Designing a minibinder for the XisI protein

The target is the XisI protein from Cyanophyceae.

Target sequence: MDTLEHHRQIIRSVIDEYHQLNLNAPDPAIESVCVFDDIRDNYLLLLMGWQGSERIKSVMIHVRLHNNKFWIEEDWTEDGVATDLLQAGIEHNKIVLAFHPPQLRQHTEFAVT

Starting binder sequence: NLTEEEVEELVKSIFKKVVEEGEDSGDKNSRKKTFIIEAQKLMKKVDDPELAYRAYELFRKLFREIRKLQ

This is the structural model for those sequences.
């Protein structure tokens, strides 16, 4: 298995675990939706539904695979998707906290770009 | 433009409301989704990147507190 396909398997598994946690929570108004695009390497977890008459289309997680790195574009998890990636064996320099401006990334152990 | 004090008060207000509504409803599993949704709404109003960073870190800290109530 090549490195890119291995990374795809990791991120699909990480996001699916959060999706399973969402499914174990009964909430008929808010649906958990995985969007796995293996062609352009975008991996999302969405919360979709309604709060009364208000439409909810929320991105809980968005990760891109680009230049041999995991670009975390959105992350509303308790301990951070980066933690899950580290536990799966991904090194700090392969992870970008893309939801922060580059100048704020410099104070982390993660890659800036 | 929200000030840092206003943002902190709003973040804590969201947390308190989410905790109280979960206790009243008896459905603790809905707290996380509601907190995420309300936090994202607030973050759309924060234009200052430094303030947005601090607000996000405070939200994550409080999100972990919701886990402890489970």
């Amino acid at each position: 298995m090549d490195t890119l396909e291995h990374h795809r398997q990791i991120i699909r598994s990480v996001i699916d675990e959060y999706h399973q946690l969402n499914l174990n929570a009964p909430d008929p108004a808010i649906e958990s939706v995985c969007v796995f695009d293996d062609i352009r390497d975008n991996y999302l977890l969405l919360l979709m539904g309604w709060q009364g008459s208000e439409r909810i289309k929320s991105v809980m997680i968005h990760v891109r695979l680009h230049n041999n790195k995991f670009w975390i574009e959105e992350d509303w998890t308790e301990d951070g998707v980066a933690t899950d990636l580290l536990q799966a064996g991904i090194e700090h320099n392969k992870i970008v906290l893309a939801f922060h401006p580059p100048q704020l990334r410099q104070h982390t152990e993660f890659a800036v770009t | 433009n929200l000030t840092e004090e206003e943002v902190e008060e709003l973040v804590k207000s969201i947390f308190k409301k989410v905790v109280e509504e979960g206790e009243d409803s008896g459905d603790k599993n809905s707290r996380k989704k509601t907190f995420i949704i309300e936090a994202q709404k607030l973050m759309k109003k924060v234009d200052d990147p430094e303030l947005a960073y601090r607000a996000y870190e405070l939200f994550r800290k409080l999100f972990r507190e919701i886990r402890k109530l489970q």

Every structure and binding effect described here comes from computed models of the complex, and none is measured.

Round one swaps in Q40M and F59A. Edited this way, the binder is predicted to bind far less strongly. Binder Q40 originally hydrogen-bonds to target S58 and the backbone of V59, and both replaced residues rest against target W76. The variant cannot be placed reliably on the target, so there are no new contacts to compare. The starting design remains the parent sequence, the best so far and the base for the next swaps.

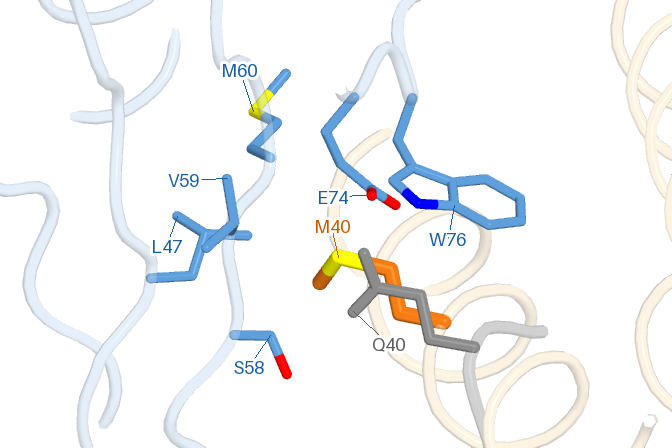
Q40M near target S58, V59 and W76, with the old side chain gray, the new one orange and target residues blue. Throughout, dashed lines are the polar contacts of just the one model drawn; a bond that most other predictions lack is treated as absent in the text.

Given Y56F and R60Y in round two, the binder is expected to bind far worse. Without its hydroxyl, binder position 56 loses a hydrogen bond to the target's D75 backbone and its contact with H100. Binder Y60 bonds to that backbone instead, but cannot replace arginine's salt bridge with D75. The combined losses may explain the drop, and neither swap is kept.

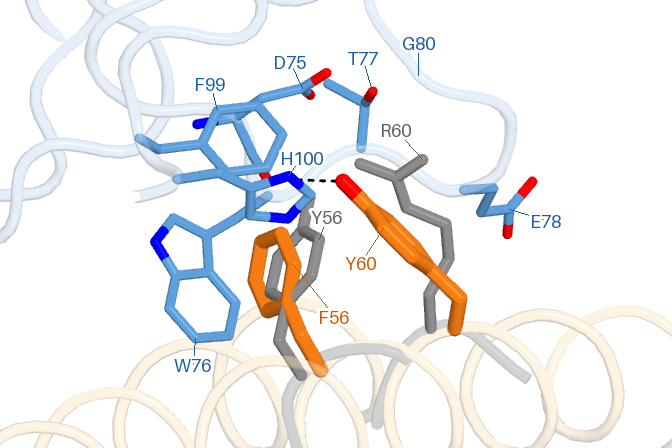
Y56F and R60Y beside target D75, W76, F99 and H100.

Following N29Q and R31M in round three, predicted affinity increases over the parent sequence. Binder Q29 lies against target A25 just as asparagine does, and position 31 has no lasting target contact either way. Elsewhere, binder R60 gains hydrogen bonds to the backbone of target E78 and D79, so the benefit may be indirect. Both swaps carry forward.

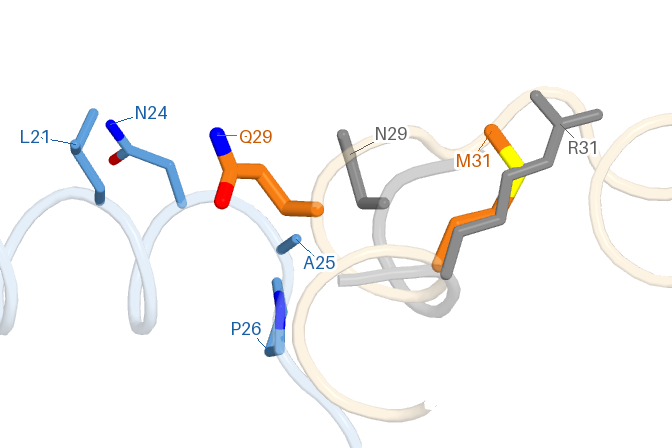
N29Q and R31M with target L21, N24, A25 and P26.

With the new parent sequence as the baseline, A39M and Q40M lower predicted affinity in round four. Both methionines touch target W76, and binder M40 also meets target S58 and M60. Methionine cannot reproduce glutamine's hydrogen bonds to target S58 and V59, however, and the extra greasy contact appears to be poor compensation. The pair is dropped.

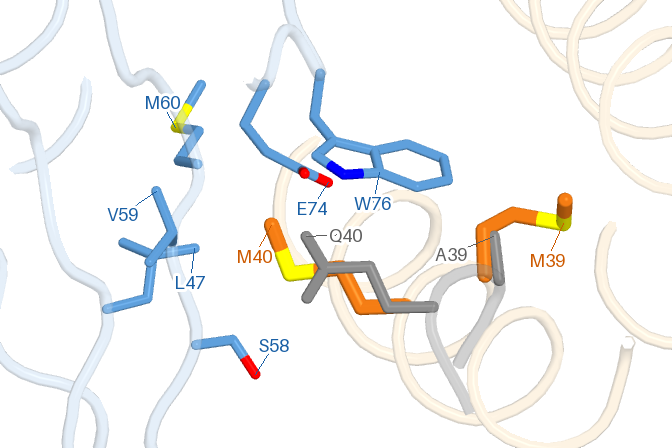
A39M and Q40M among target S58, V59, M60 and W76.

If the binder is edited by D27N and K33N, as in round five, it is predicted to bind more strongly. Binder residue 27, in a loop, shifts from grazing target A25 to grazing P26. The shorter binder N33 stays against target L47 but gives up lysine's hydrogen bond to the A25 backbone. These contacts do not explain the gain. Both swaps join the parent sequence.

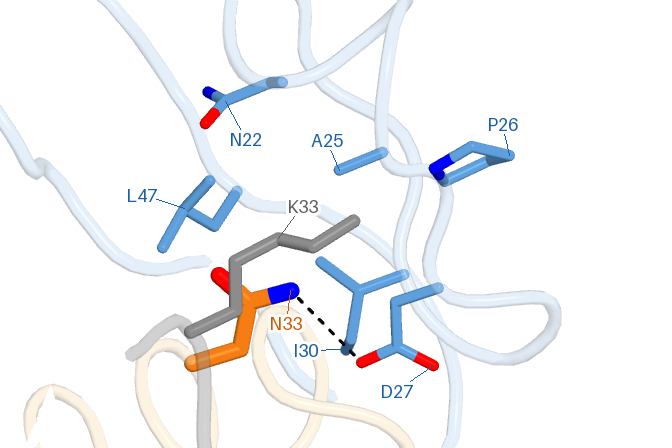
K33N near target N22, A25, I30 and L47.

Round six gives the binder A39L and R60Y, and it is expected to bind about as well as before. Leucine keeps alanine's contact with target W76. Binder Y60 gains a hydrogen bond to the target's D75 backbone while binder Y56 loses its own, perhaps an even trade. Unlike in round two, the arginine being replaced only skims the target and has no salt bridge to lose. The parent sequence stays.

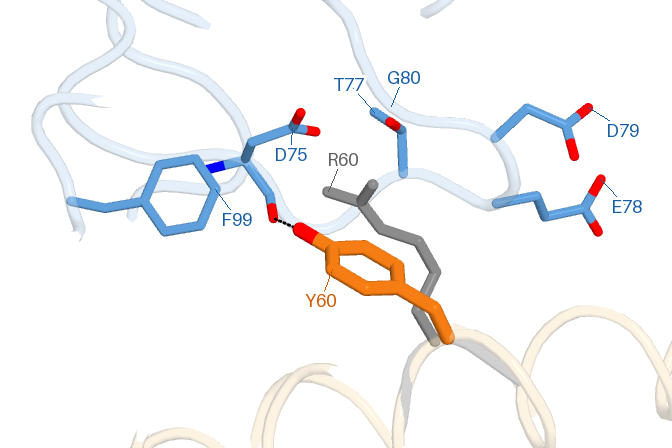
R60Y alongside target D75, T77, E78 and D79.

Modelled affinity after A39K and Q40I, in round seven, decreases sharply. Both new side chains still touch target W76, but isoleucine has no polar group to offer target S58 or V59. Binder F59 also leaves target W76, and binder R64 leaves target E78, which suggests a wider disturbance of the fit. Both swaps are discarded.

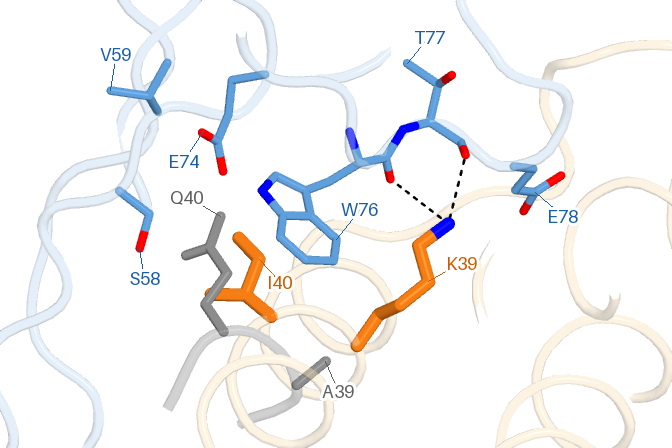
A39K and Q40I near target S58, V59 and W76.

Against the parent sequence, round eight's N27Q and Y53D lower predicted affinity. Binder position 27 only brushes target P26 either way. Binder Y53 spans target H100 and L104, whereas the small, charged aspartate hydrogen-bonds to H100 and no longer reaches L104. Losing the broad aromatic surface is a plausible cause, and the pair is set aside.

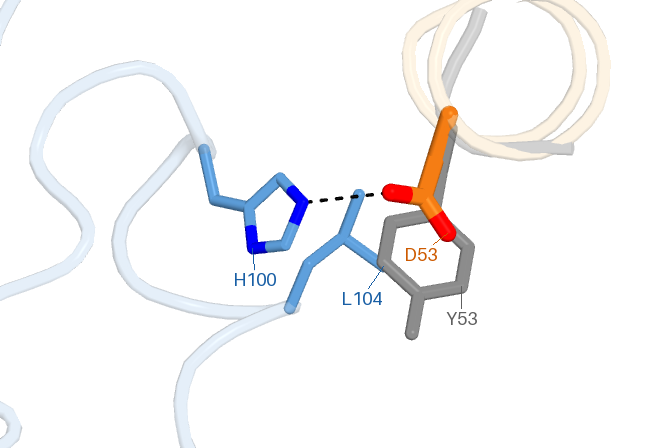
Y53D beside target H100 and L104.

Edited by Q29L and F63Y in round nine, the binder is predicted to bind less strongly. Leucine stays on target A25 but loses glutamine's hydrogen bond and packing with target N22. Tyrosine sits against target T77 and E78 much as phenylalanine does, although binder K32 loses its salt bridge to E78. Either polar loss could contribute, and neither swap is kept.

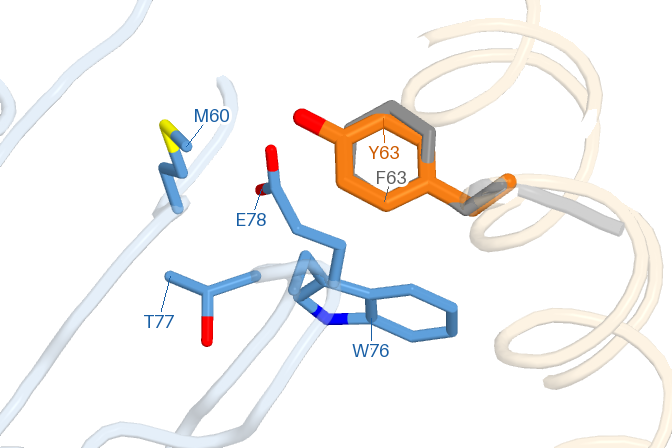
F63Y next to target W76, T77 and E78.

If given I36F and Y56R in round ten, the binder is expected to bind worse. Binder F36 extends beyond target M60 and W76 to L47, S58 and V59. Binder R56 keeps the bond to the target's D75 backbone and adds a salt bridge with E74, but loses H100. Binder F63 and R64 also lose some packing on the target, so the new side chains may be hard to accommodate. The parent sequence is unchanged.

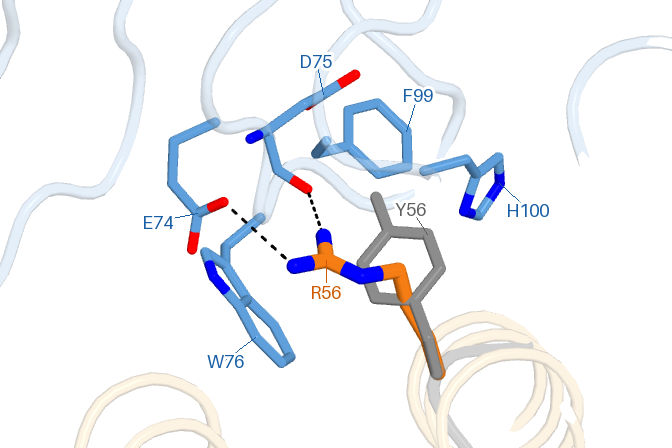
Y56R among target E74, D75, W76, F99 and H100.

Predicted affinity following K41R and Y56F, in round eleven, is roughly maintained. Binder R41 preserves the salt bridge with target E54 and adds a hydrogen bond to Q51. Binder F56 lets go of target D75 and H100 while its ring stays on W76 and F99. Either the effects cancel or the hydroxyl matters little here. The swaps are not adopted.

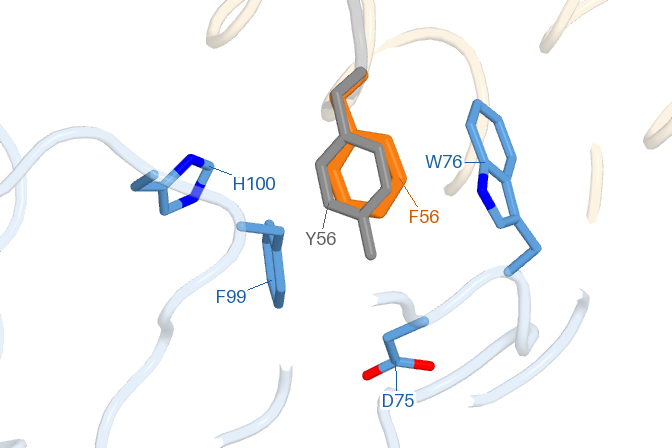
Y56F with target D75, W76, F99 and H100.

In round twelve, K41N and F59Y keep predicted affinity near the parent sequence's baseline. Neutral asparagine forfeits the salt bridge with target E54. Binder Y59 remains against target W76 and adds a hydrogen bond to its backbone, which may offset the loss. Neither swap carries forward.

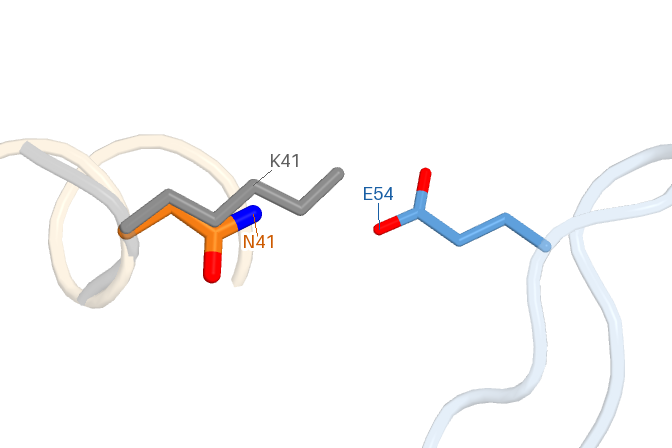
K41N beside target E54.

If the binder is edited by N33Q and Q40E, as in round thirteen, it is predicted to bind far less strongly. Binder Q33 stays on target L47 and adds a hydrogen bond to N22. Binder E40 retains the bonds to target S58 and V59 and even adds one to W76, but it brings a negative charge close to target E74. Repulsion, along with the cost of pulling a charge out of water, probably outweighs the new bonds. The pair is rejected.

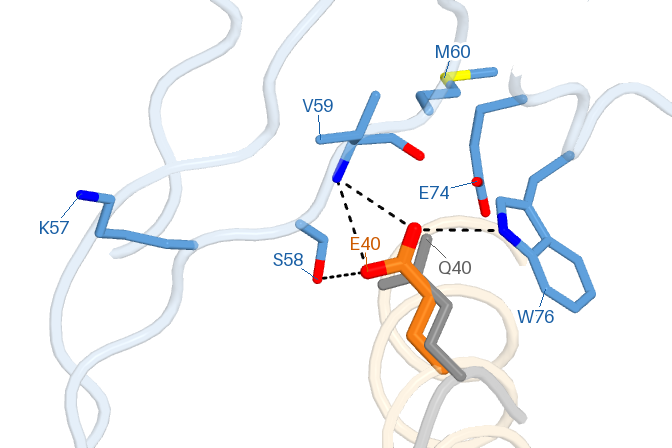
Q40E near target S58, V59, E74 and W76.

Given S30A and F63L in round fourteen, the binder is expected to bind better. Alanine settles against target D27, which serine hardly reaches, and binder N27 gains contact with target A25. Leucine keeps phenylalanine's contacts with target T77 and E78. Both new residues favor helices and may steady the binder's shape, though their contributions cannot be separated. Both enter the parent sequence.

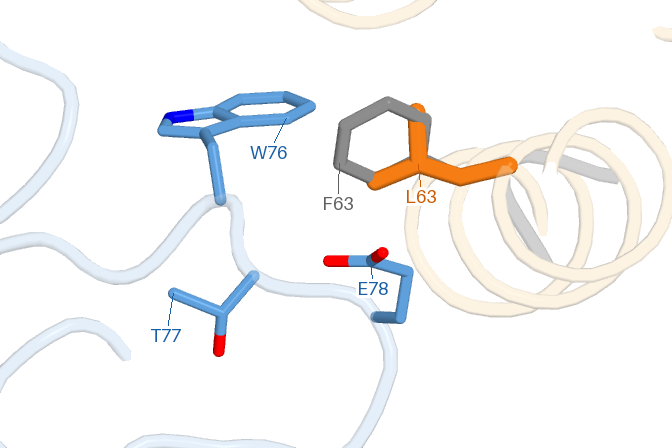
F63L against target W76, T77 and E78.

Computed affinity after M43A and A55R, in round fifteen, decreases from that of the updated parent sequence. Binder A43 still touches target W76, but has much less side chain to cover it with, and binder R55 only grazes that residue. Thinner cover may be the cost, even though binder R60 and R64 gain salt bridges with target D75 and D79, respectively. The swaps are dropped.

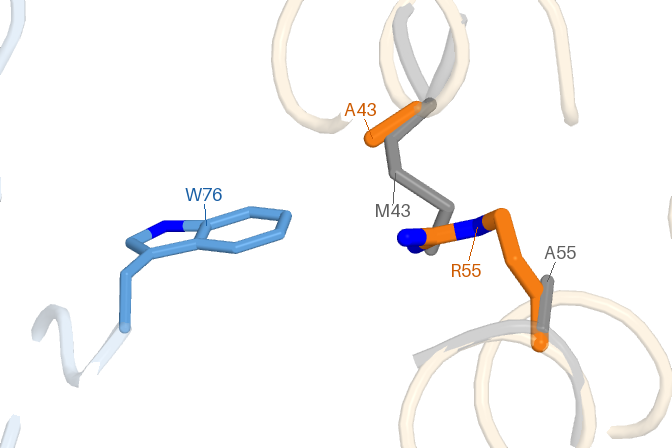
M43A and A55R around target W76.

Relative to the parent sequence, I36W and E50D lower predicted affinity in round sixteen. Binder position 50 stays at the fringe of target L104. Binder W36 keeps target M60 and W76, reaches T77 and bonds to the W76 backbone. Yet binder I37 comes off target I30 and binder F59 comes off target W76, suggesting that the large ring crowds its neighbors. Neither swap is kept.

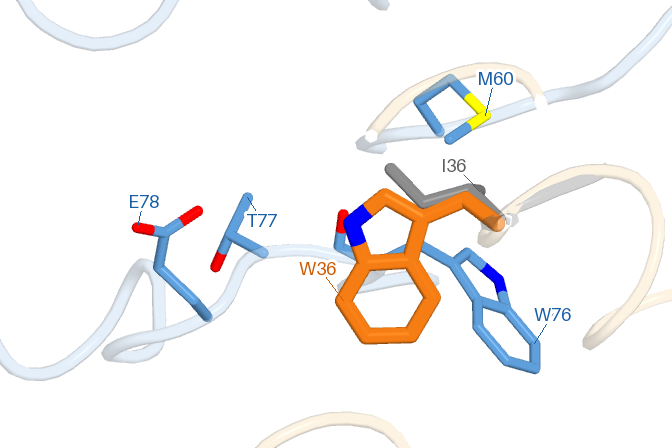
I36W among target M60, W76 and T77.

Edited by K32M and R60L in round seventeen, the binder is predicted to bind about as strongly as before. Methionine gives up the salt bridge with target E78, and leucine gives up hydrogen bonds to the backbone of target T77, E78 and D79. The contacts do not explain why this costs so little, though competition from water can make polar bonds worth less than they look. The parent sequence stands.

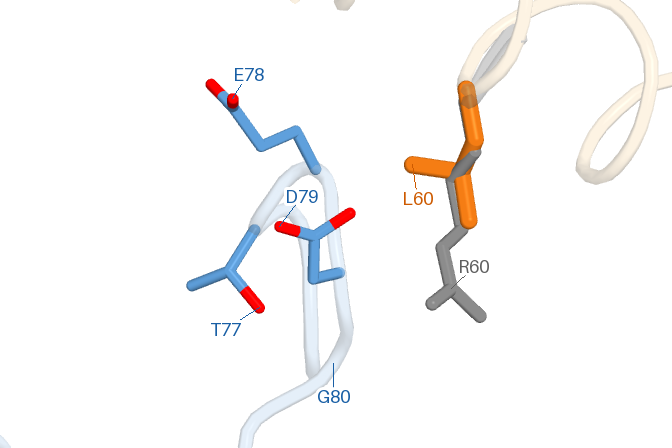
R60L alongside target T77, E78, D79 and G80.

Round eighteen gives the binder N27G and Q40E, and it is expected to bind worse. Glycine loses asparagine's hydrogen bonds to the backbone of target A25 and P26, and nearby binder A30 slips off target D27. Binder E40 again keeps its hydrogen bonds but sits near the like charge of target E74. Both changes could hurt, and both are discarded.

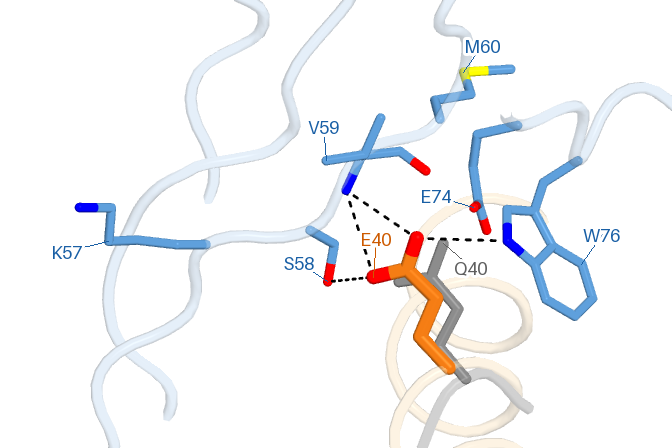
Q40E with target S58, V59, E74 and W76.

Following A39L and F59W in round nineteen, predicted affinity is about level with the parent sequence. Both larger side chains keep their positions' contact with target W76, but binder Y56 loses its hold on target W76 and the D75 backbone. The added bulk seems to redistribute contact without improving it, and the swaps are not taken up.

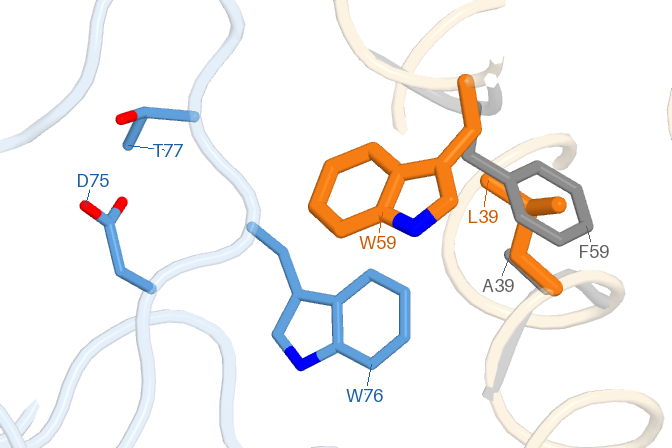
A39L and F59W near target D75, W76 and T77.

The best design is therefore the one from round fourteen. It carries D27N, N29Q, S30A, R31M, K33N and F63L, and is predicted to bind far better than the start, with a confidently modelled interface.

Final binder sequence: NLTEEEVEELVKSIFKKVVEEGEDSGNKQAMKNTFIIEAQKLMKKVDDPELAYRAYELFRKLLREIRKLQ

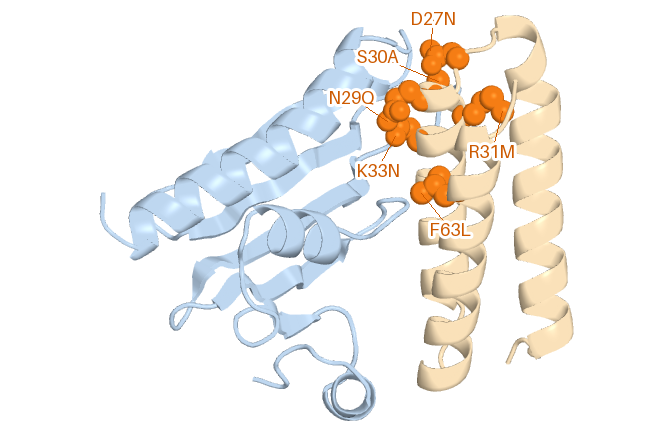
The final complex, with the target pale blue, the binder pale orange and side chains that differ from the start as orange spheres.

The predictions favor a binder that surrounds target W76 with well-fitted hydrophobic and aromatic side chains, here binder I36, A39, M43, Y56 and F59. Beside them, binder position 40 does best as glutamine, which bonds to target S58 and the V59 backbone without bringing a charge near E74. Every design that replaces it fares worse. Because all swaps come in pairs, preferences at single positions remain inferences.

Around this center, the models favor an aromatic binder Y53 across target H100 and L104, and leucine at binder position 63 against target T77 and E78. Facing the target's L21 to D27 stretch, they favor neutral binder residues: the hydrogen-bonding amides N27, Q29 and N33, with a small A30. Binder K32, K41 and R60 make polar contacts but appear more negotiable, as does the hydroxyl of Y56.

The predictions argue against an acidic or hydrophobic residue at binder position 40, a large ring at 36, and cutting back M43 or Y53. Extra bulk at 39 and 59 can be tolerated but shows no gain. An added contact is no guarantee of better predicted binding, especially when it displaces a neighbor or brings like charges together.